The target is a LysR family transcriptional regulator from Bacillota, possibly just one domain of it.

Target sequence: MKAGYSLWIKSDDGTKVFGQGPYRLLVLVDKLGSLNKAASEMGMAYSKALNILKNAERELKIELLEREIGGVKGGGSKLTQEAKDLMEKYERFRNDAAEEIERIYEKYFA

Starting nanobody (VHH), numbered sequentially along the chain: QVKLQESGGGLVQPGGSLRLSCASSVPDFLLYTFGWYRQAPGKQRELVAGIGPIGRTNYADSVKGRFTISRDDAKNTVFLQMNSLTTEDTAVYYCNARDFDASRGEGYWGQGTQVTVSS

Predicted starting complex, target first:
């Protein structure tokens, strides 16, 4: 048996800021070069995908997508370095948390 | 039907090199974390190397500096380059694919490929 849980980053008022959804969007933007294609791949509207990322930007006080001249259709989206750093930190956070939760689980239930 | 197919195993002399491949048909390959695990006779299966969707890697201490995991997103394939092999590396090597929310050891598994290091 193993521990089960969900993990995301929340603001002080409890609003979800970053987690699996925003992470997956950023992976797909990096791979597909387009927020519109990334949103389509996830089965969500472009406006919803944009709002998810804008909320994360606002709460984390960083830019996640580079601004591109003339690119308003989502066809030329590129991740900022800050987005790549955030994704790497989140991967490390998730993995380290998983290891510690399993170690704690084994302490009490093994 | 999701399949992971390992290849590239075989017999190699100590100090030699081998490259394992894992062809994957998981849906949304780009979003998956892949890992190579190994199991020697009479031992538990252990994580050898992992690689996330954006290319972040991790390694067991016993293989650091000798093994390199990589992924080719265009070919839906994951690789394990194994250098400076020793008899202690003899095992069946398994490819694993897991979603972001899955714990280690969950997700899809291949059938394994035998690596034998012997003089």
């Amino acid at each position: 048996m193993k521990a089960g849980y969900s993990l995301w980053i929340k603001s002080d008022d409890g609003t979800k800021v970053f987690g699996q959804g925003p992470y997956r969007l950023l992976v797909l933007v990096d791979k597909l070069g387009s927020l519109n294609k990334a949103a389509s791949e996830m089965g969500m509207a472009y406006s919803k995908a944009l709002n998810i990322l804008k909320n994360a930007e606002r709460e984390l006080k960083i830019e996640l997508l580079e601004r591109e001249i003339g690119g308003v259709k989502g066809g030329g989206s590129k991740l900022t370095q800050e987005a790549k750093d955030l994704m790497e930190k989140y991967e490390r956070f998730r993995n380290d948390a998983a290891e510690e939760i399993e170690r704690i689980y084994e302490k009490y239930f093994a | 039907q999701v399949k992971l197919q390992e290849s590239g195993g075989g017999l190699v002399q100590p100090g030699g090199s081998l490259r394992l491949s894992c062809a994957s048909s998981v849906p949304d390959f780009l979003l998956y974390t892949f890992g190579w695990y190994r199991q020697a006779p009479g031992k538990q299966r252990e994580l050898v190397a992992g690689i996330g969707p954006i290319g972040r890697t991790n390694y067991a201490d016993s293989v650091k500096g000798r093994f390199t995991i990589s992924r080719d997103d265009a070919k839906n394939t994951v690789f394990l380059q194994m250098n400076s092999l020793t008899t202690e590396d003899t095992a069946v090597y398994y490819c694993n694919a897991r979603d972001f929310d899955a714990s280690r050891g969950e997700g899809y598994w291949g059938q394994g490929t035998q690596v034998t290091v012997s003089s």

All structures and binding outcomes here are computed predictions, and none has been checked by experiment.

The first mutant is S103P, at a CDR3 serine that has no steady contact with the target. Predicted affinity is essentially unchanged, so the starting design remains the reference against which mutants are compared. The proline only grazes target E102, probably too little to matter.

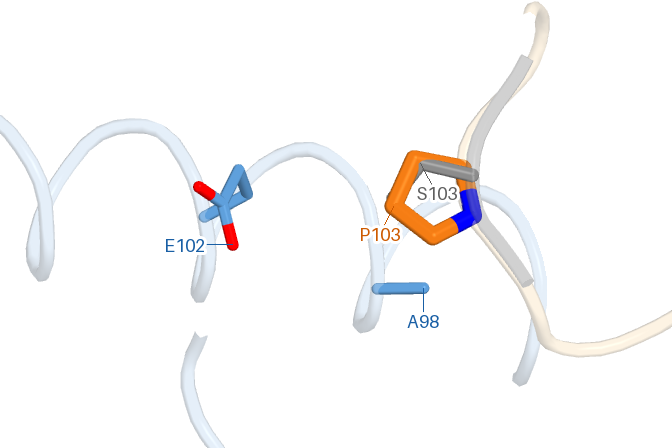
S103P near target A98 and E102, with the old side chain gray, the new one orange and target residues blue. Throughout, dashed lines are the polar contacts of just the one model drawn; the description keeps to bonds found in a majority of the models.

Next is P53H+E106Y. In CDR2, P53 rests against target V27 and its backbone hydrogen-bonds to target K31, while E106 in CDR3 just brushes target K2. Predicted affinity is far lower, and the pair is dropped. The mutant has no reliable docked arrangement, so there are no new contacts to read. Histidine may fit poorly where the compact proline sat, but the effects of the two swaps can't be separated.

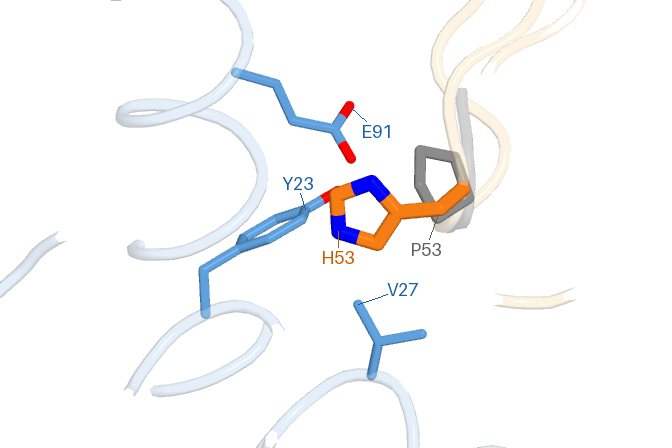
P53H with target Y23, V27 and E91.

D101F+S103P changes two CDR3 residues. D101 lies against target Q20 and hydrogen-bonds to it, with a backbone hydrogen bond to target R94, while S103 has no steady partner. The pair is predicted to stabilize the complex and becomes the reference. F101 keeps the backbone bond and packs against target Q20, Y23, R24, Y90 and R94, and P103 lightly touches target A3 and E102. Nearby, binder F100 trades target Y90 for E91, and binder R104 moves its salt bridge from target E99 to E102. Since S103P alone made no real difference, D101F probably supplies the gain. Tyrosine rings and the long stems of arginines offer good surfaces for a phenyl ring.

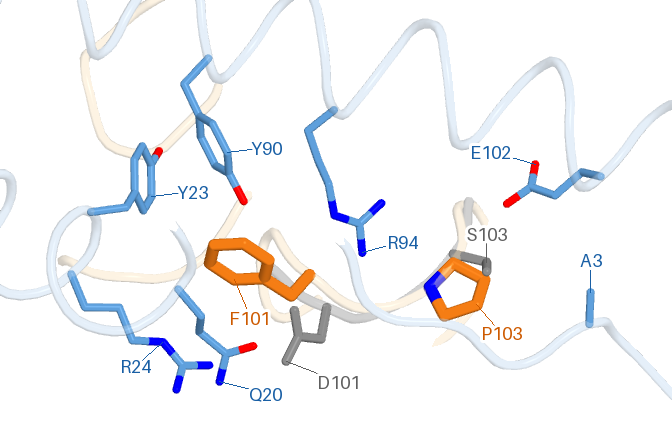
D101F+S103P among target A3, Q20, Y23, R24, Y90, R94 and E102.

F101N replaces that ring, nestled among target Q20, Y23, R24, Y90 and R94, with a small amide. Predicted affinity is lower, so F101 stays. The asparagine hydrogen-bonds to target Q20 and R94 but loses the ring's packing. Binder R104 switches back to target E99, and binder E106 ends up near the like-charged target E102. The likely lesson is that hydrogen bonds from a small side chain don't repay the lost surface contact here.

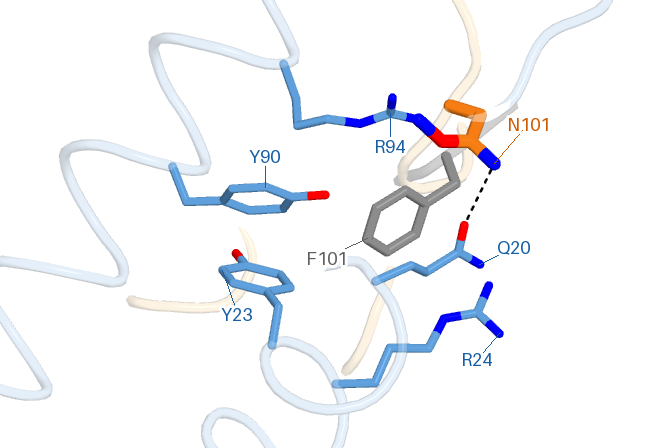
F101N with target Q20, Y23, R24, Y90 and R94.

R104K swaps a CDR3 arginine that lies against target E99 and forms a salt bridge with target E102. Predicted affinity is higher, and the lysine joins the reference. K104 forms its salt bridge with target E99, and binder P103 now settles against target K2. The charge is the same, so the benefit may come from a slimmer side chain letting the loop seat better.

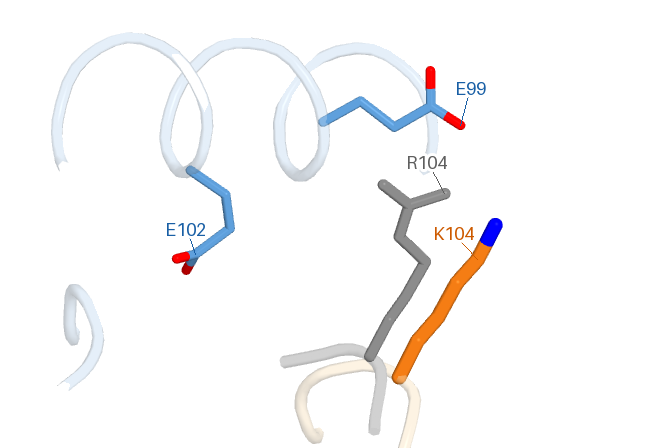
R104K beside target E99 and E102.

G52S adds a side chain at a CDR2 glycine with no lasting target contact. The swap is predicted to stabilize the complex, so the reference now carries D101F+S103P+R104K+G52S. The serine hydrogen-bonds to target E91. A small hydroxyl is a natural partner for a carboxylate, and it seems to fit without costing other contacts. Replacing glycine may also steady the loop.

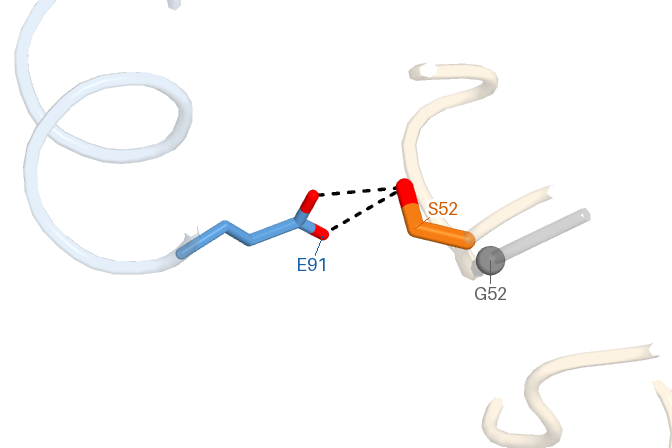
G52S beside target E91.

Two positions along, I54R replaces an isoleucine tucked against target M87, E88 and E91. This is predicted to destabilize the complex badly, and I54 is kept. The arginine still touches target M87 and even forms a salt bridge with target E91. However, binder S52 loses its hydrogen bond to that glutamate, binder P53 comes off target V27, and binder R56 comes off target R92. The long charged side chain apparently disturbs the seating of CDR2, which costs more than the salt bridge returns.

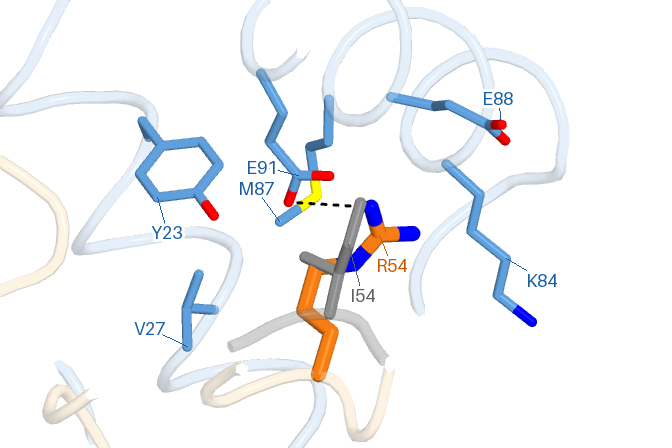
I54R with target Y23, V27, K84, M87, E88 and E91.

Back in CDR3, F101W enlarges the ring that contacts target Q20, Y23, R24, Y90 and R94. The mutant has lower predicted affinity and is set aside. Tryptophan keeps target Q20, Y90 and R94, including the backbone bond, but loses Y23 and R24. Binder I54 picks up target Y23, while the salt bridge from binder K104 to target E99 disappears. The indole is probably too large to sit the way phenylalanine does.

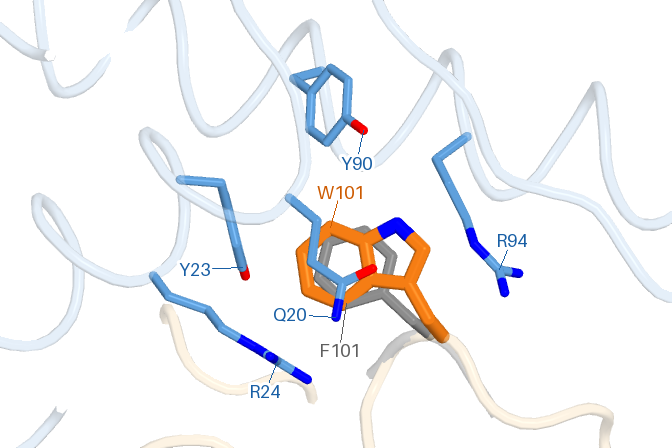
F101W among target Q20, Y23, R24, Y90 and R94.

F101H puts a smaller, more polar ring in place of the same phenylalanine, with the same target neighbors. Predicted affinity is about level, and the reference keeps F101. Histidine packs against target Q20, Y23, Y90 and R94 and retains the backbone bond. It gives up target R24 but adds a hydrogen bond to target Y90, which may even things out. Taken together, the swaps at 101 suggest that a single flat ring able to reach target Y23 suits this spot best.

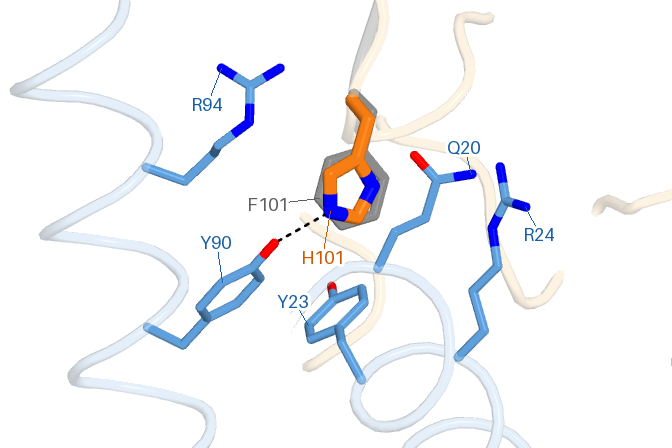
F101H with target Q20, Y23, R24, Y90 and R94.

R56W targets a CDR2 arginine that, in the current reference, runs along target E88, E91 and R92 and forms a salt bridge with E91. The swap is predicted to destabilize the complex and is not kept. Tryptophan touches only target E88. This highly charged stretch of helix seems better served by a flexible, positive side chain than by a rigid, neutral ring.

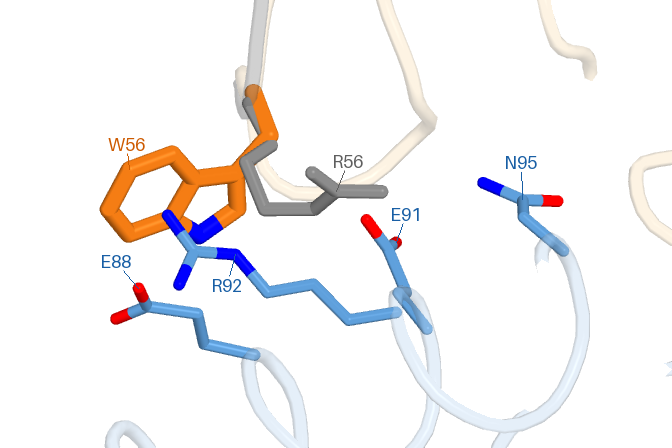
R56W near target E88, E91, R92 and N95.

I54S shrinks the CDR2 isoleucine that sits against target M87, E88 and E91. Predicted affinity comes out lower, leaving the reference as it is. Serine hydrogen-bonds to target E91 but no longer makes the isoleucine's packing contacts. The same kind of bond accompanied a gain at binder position 52, but there it was added where glycine offered nothing. Here it replaces nonpolar contact, which is probably worth more.

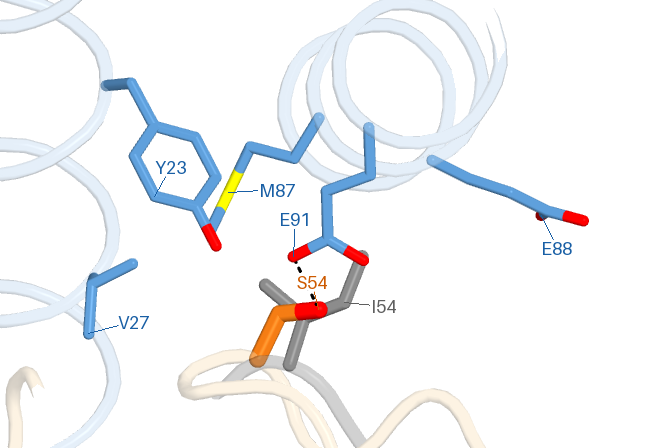
I54S with target Y23, V27, M87, E88 and E91.

In CDR1, L31D replaces a leucine lying against target R24, V27 and L28. Predicted affinity is much lower, and the leucine stays. No dependable bound structure emerges for this mutant. Target R24 might look like a partner for aspartate, but it already pairs with binder D99, and V27 and L28 are hydrophobic. Pressing a carboxylate against them would likely mean stripping away its water with little in return.

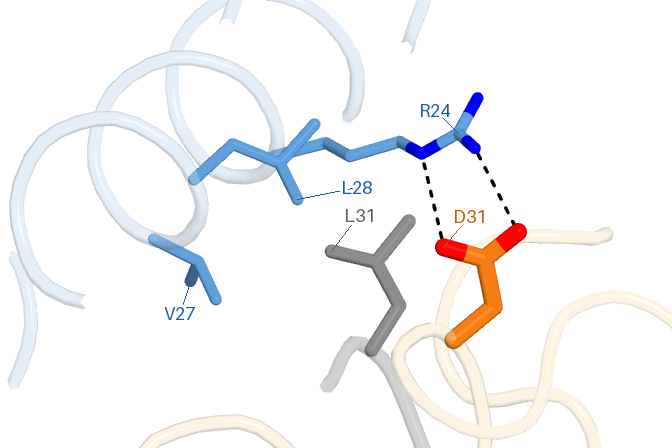
L31D with target R24, V27 and L28.

P53F+E106Y replaces the CDR2 proline that contacts target V27 and K31, along with the CDR3 glutamate that skims target K2. The pair is predicted to destabilize the complex severely and is discarded. Its placement on the target is too uncertain to assign contacts. Crowding at position 53 would explain both this result and P53H+E106Y, but both mutants also contain E106Y, so the tyrosine could equally be responsible.

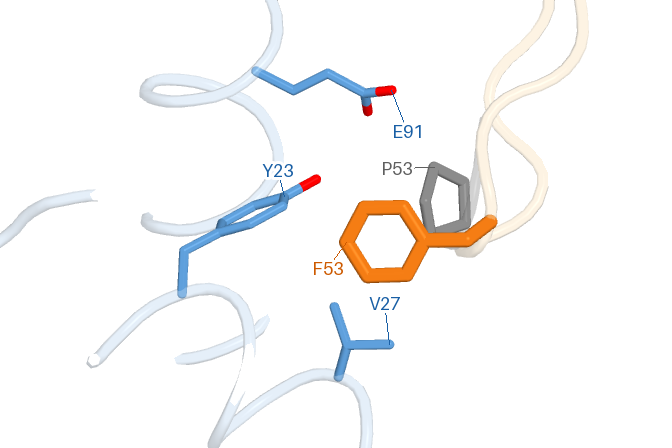
P53F with target Y23, V27 and E91.

S52A+P53V changes adjacent CDR2 residues: the serine that hydrogen-bonds to target E91, and the proline that rests on target V27 with a backbone bond to target K31. Predicted affinity is far lower, so neither swap is carried forward. Valine preserves both of the proline's contacts, but alanine has no hydroxyl and hardly reaches target E91. Packing is also lost between binder I54 and target M87, binder D73 and target K31, and binder P103 and target K2. The missing hydrogen bond and the loss of proline's rigidity could both contribute, and this mutant can't tell them apart.

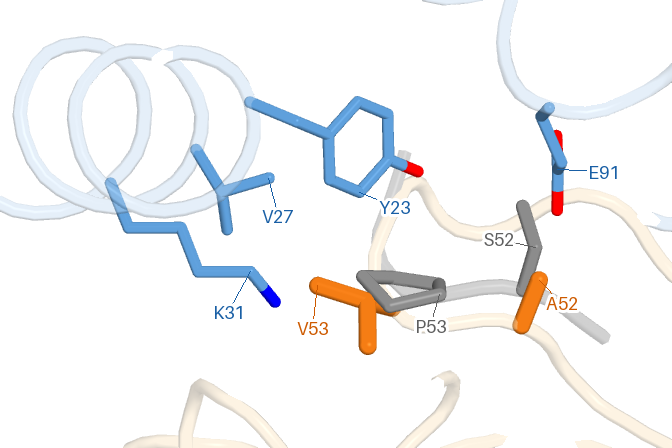
S52A+P53V with target Y23, V27, K31 and E91.

I54E puts an acid in place of the isoleucine contacting target M87, E88 and E91. The swap is predicted to destabilize the complex strongly, and the reference is unchanged. The glutamate keeps target M87 but leaves E88 and E91 for V27 and D30, where it meets another negative charge in D30. Repulsion probably adds to the cost of losing a hydrophobic side chain. With arginine, serine and glutamate all falling short, position 54 appears to need nonpolar packing despite its acidic surroundings.

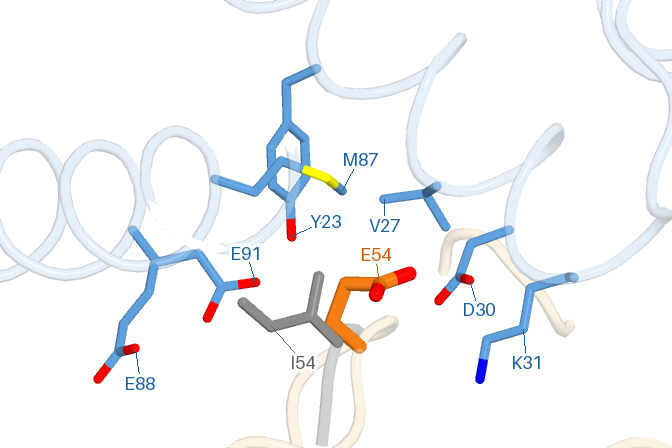
I54E among target Y23, V27, D30, K31, M87, E88 and E91.

L31E+P103E introduces acids at the CDR1 leucine that covers target R24, V27 and L28, and at the CDR3 proline resting on target K2. Predicted affinity is drastically lower, and the pair is dropped. There is no trustworthy model of how this mutant docks. The result resembles L31D, which makes a charge against target V27 and L28 a plausible cause, though P103E was not tried alone and may contribute.

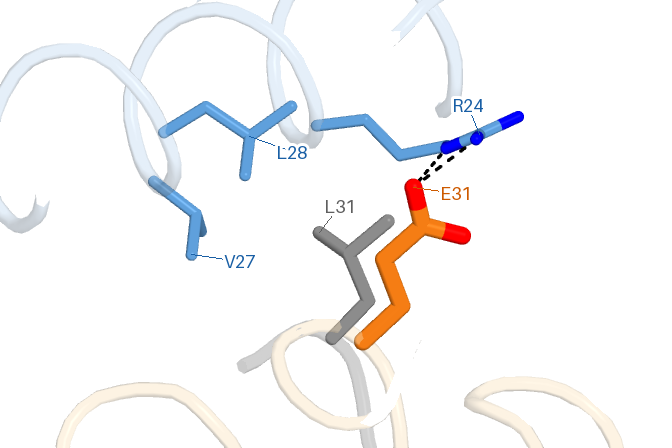
L31E with target R24, V27 and L28.

F100N replaces the CDR3 phenylalanine that lies against target Y23, E91, R94 and N95. The mutant has lower predicted affinity, so F100 is retained. Asparagine hydrogen-bonds to target Y23 and E91 in place of the ring's packing, and binder I54 gains contact with target Y23. Next door, binder F101 loses both its contact with target R24 and its backbone bond to target R94. The ring at 100 therefore seems to help position its neighbor as well as cover target surface itself.

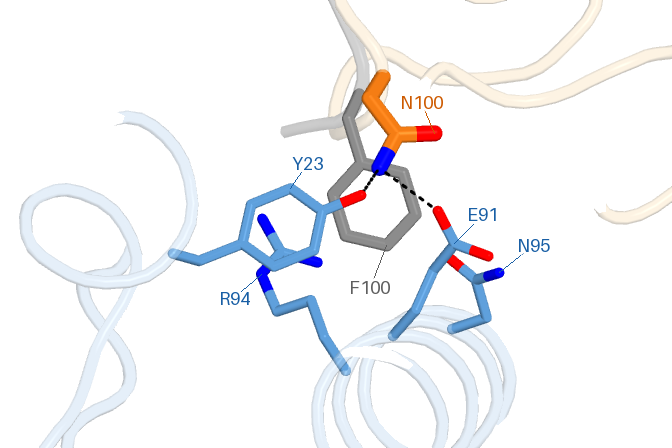
F100N with target Y23, E91, R94 and N95.

The best design overall is the reference carrying G52S+D101F+S103P+R104K. Its predicted affinity is far higher than that of the starting nanobody, and its interface is modelled with confidence.

Final sequence: QVKLQESGGGLVQPGGSLRLSCASSVPDFLLYTFGWYRQAPGKQRELVAGISPIGRTNYADSVKGRFTISRDDAKNTVFLQMNSLTTEDTAVYYCNARDFFAPKGEGYWGQGTQVTVSS

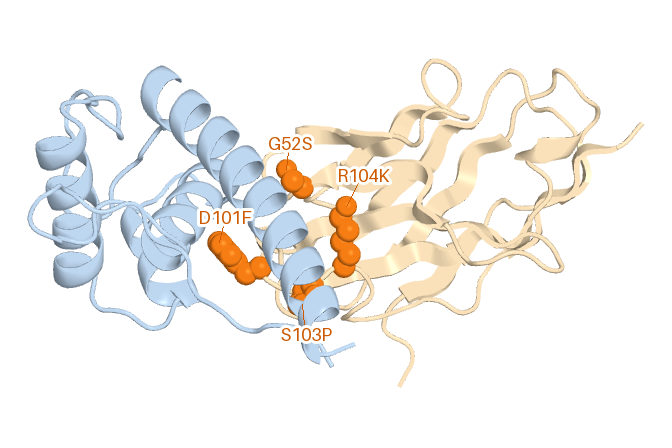
The whole final complex, with the target pale blue, the binder pale orange and the side chains that differ from the start as orange spheres.

For this target, the predictions favor a binder built around well-fitted packing contacts. In CDR3, that means phenylalanine at 100 against target Y23, E91, R94 and N95, and a single ring at 101, phenylalanine or histidine, among target Q20, Y23, Y90 and R94. In CDR1, they favor leucine at 31 over target V27 and L28, and in CDR2, isoleucine at 54 against target M87. Proline at 53 is the cautious choice, although it was only ever changed alongside another residue.

Around that packing, the predictions favor polar side chains matched to the target's glutamates: serine at 52 and arginine at 56 for target E91, and lysine at 104 for target E99. The salt bridges from binder D99 to target R24 and from framework D73 to target K31 are present in both the starting and final models, but their value is untested.

The swaps to avoid, by these predictions, are acids at binder position 31, either charge at 54, and tryptophan at 56 or 101. Small polar residues at 54, 100 and 101 are also disfavored, because each makes new hydrogen bonds yet has lower predicted affinity than the nonpolar side chain it replaces.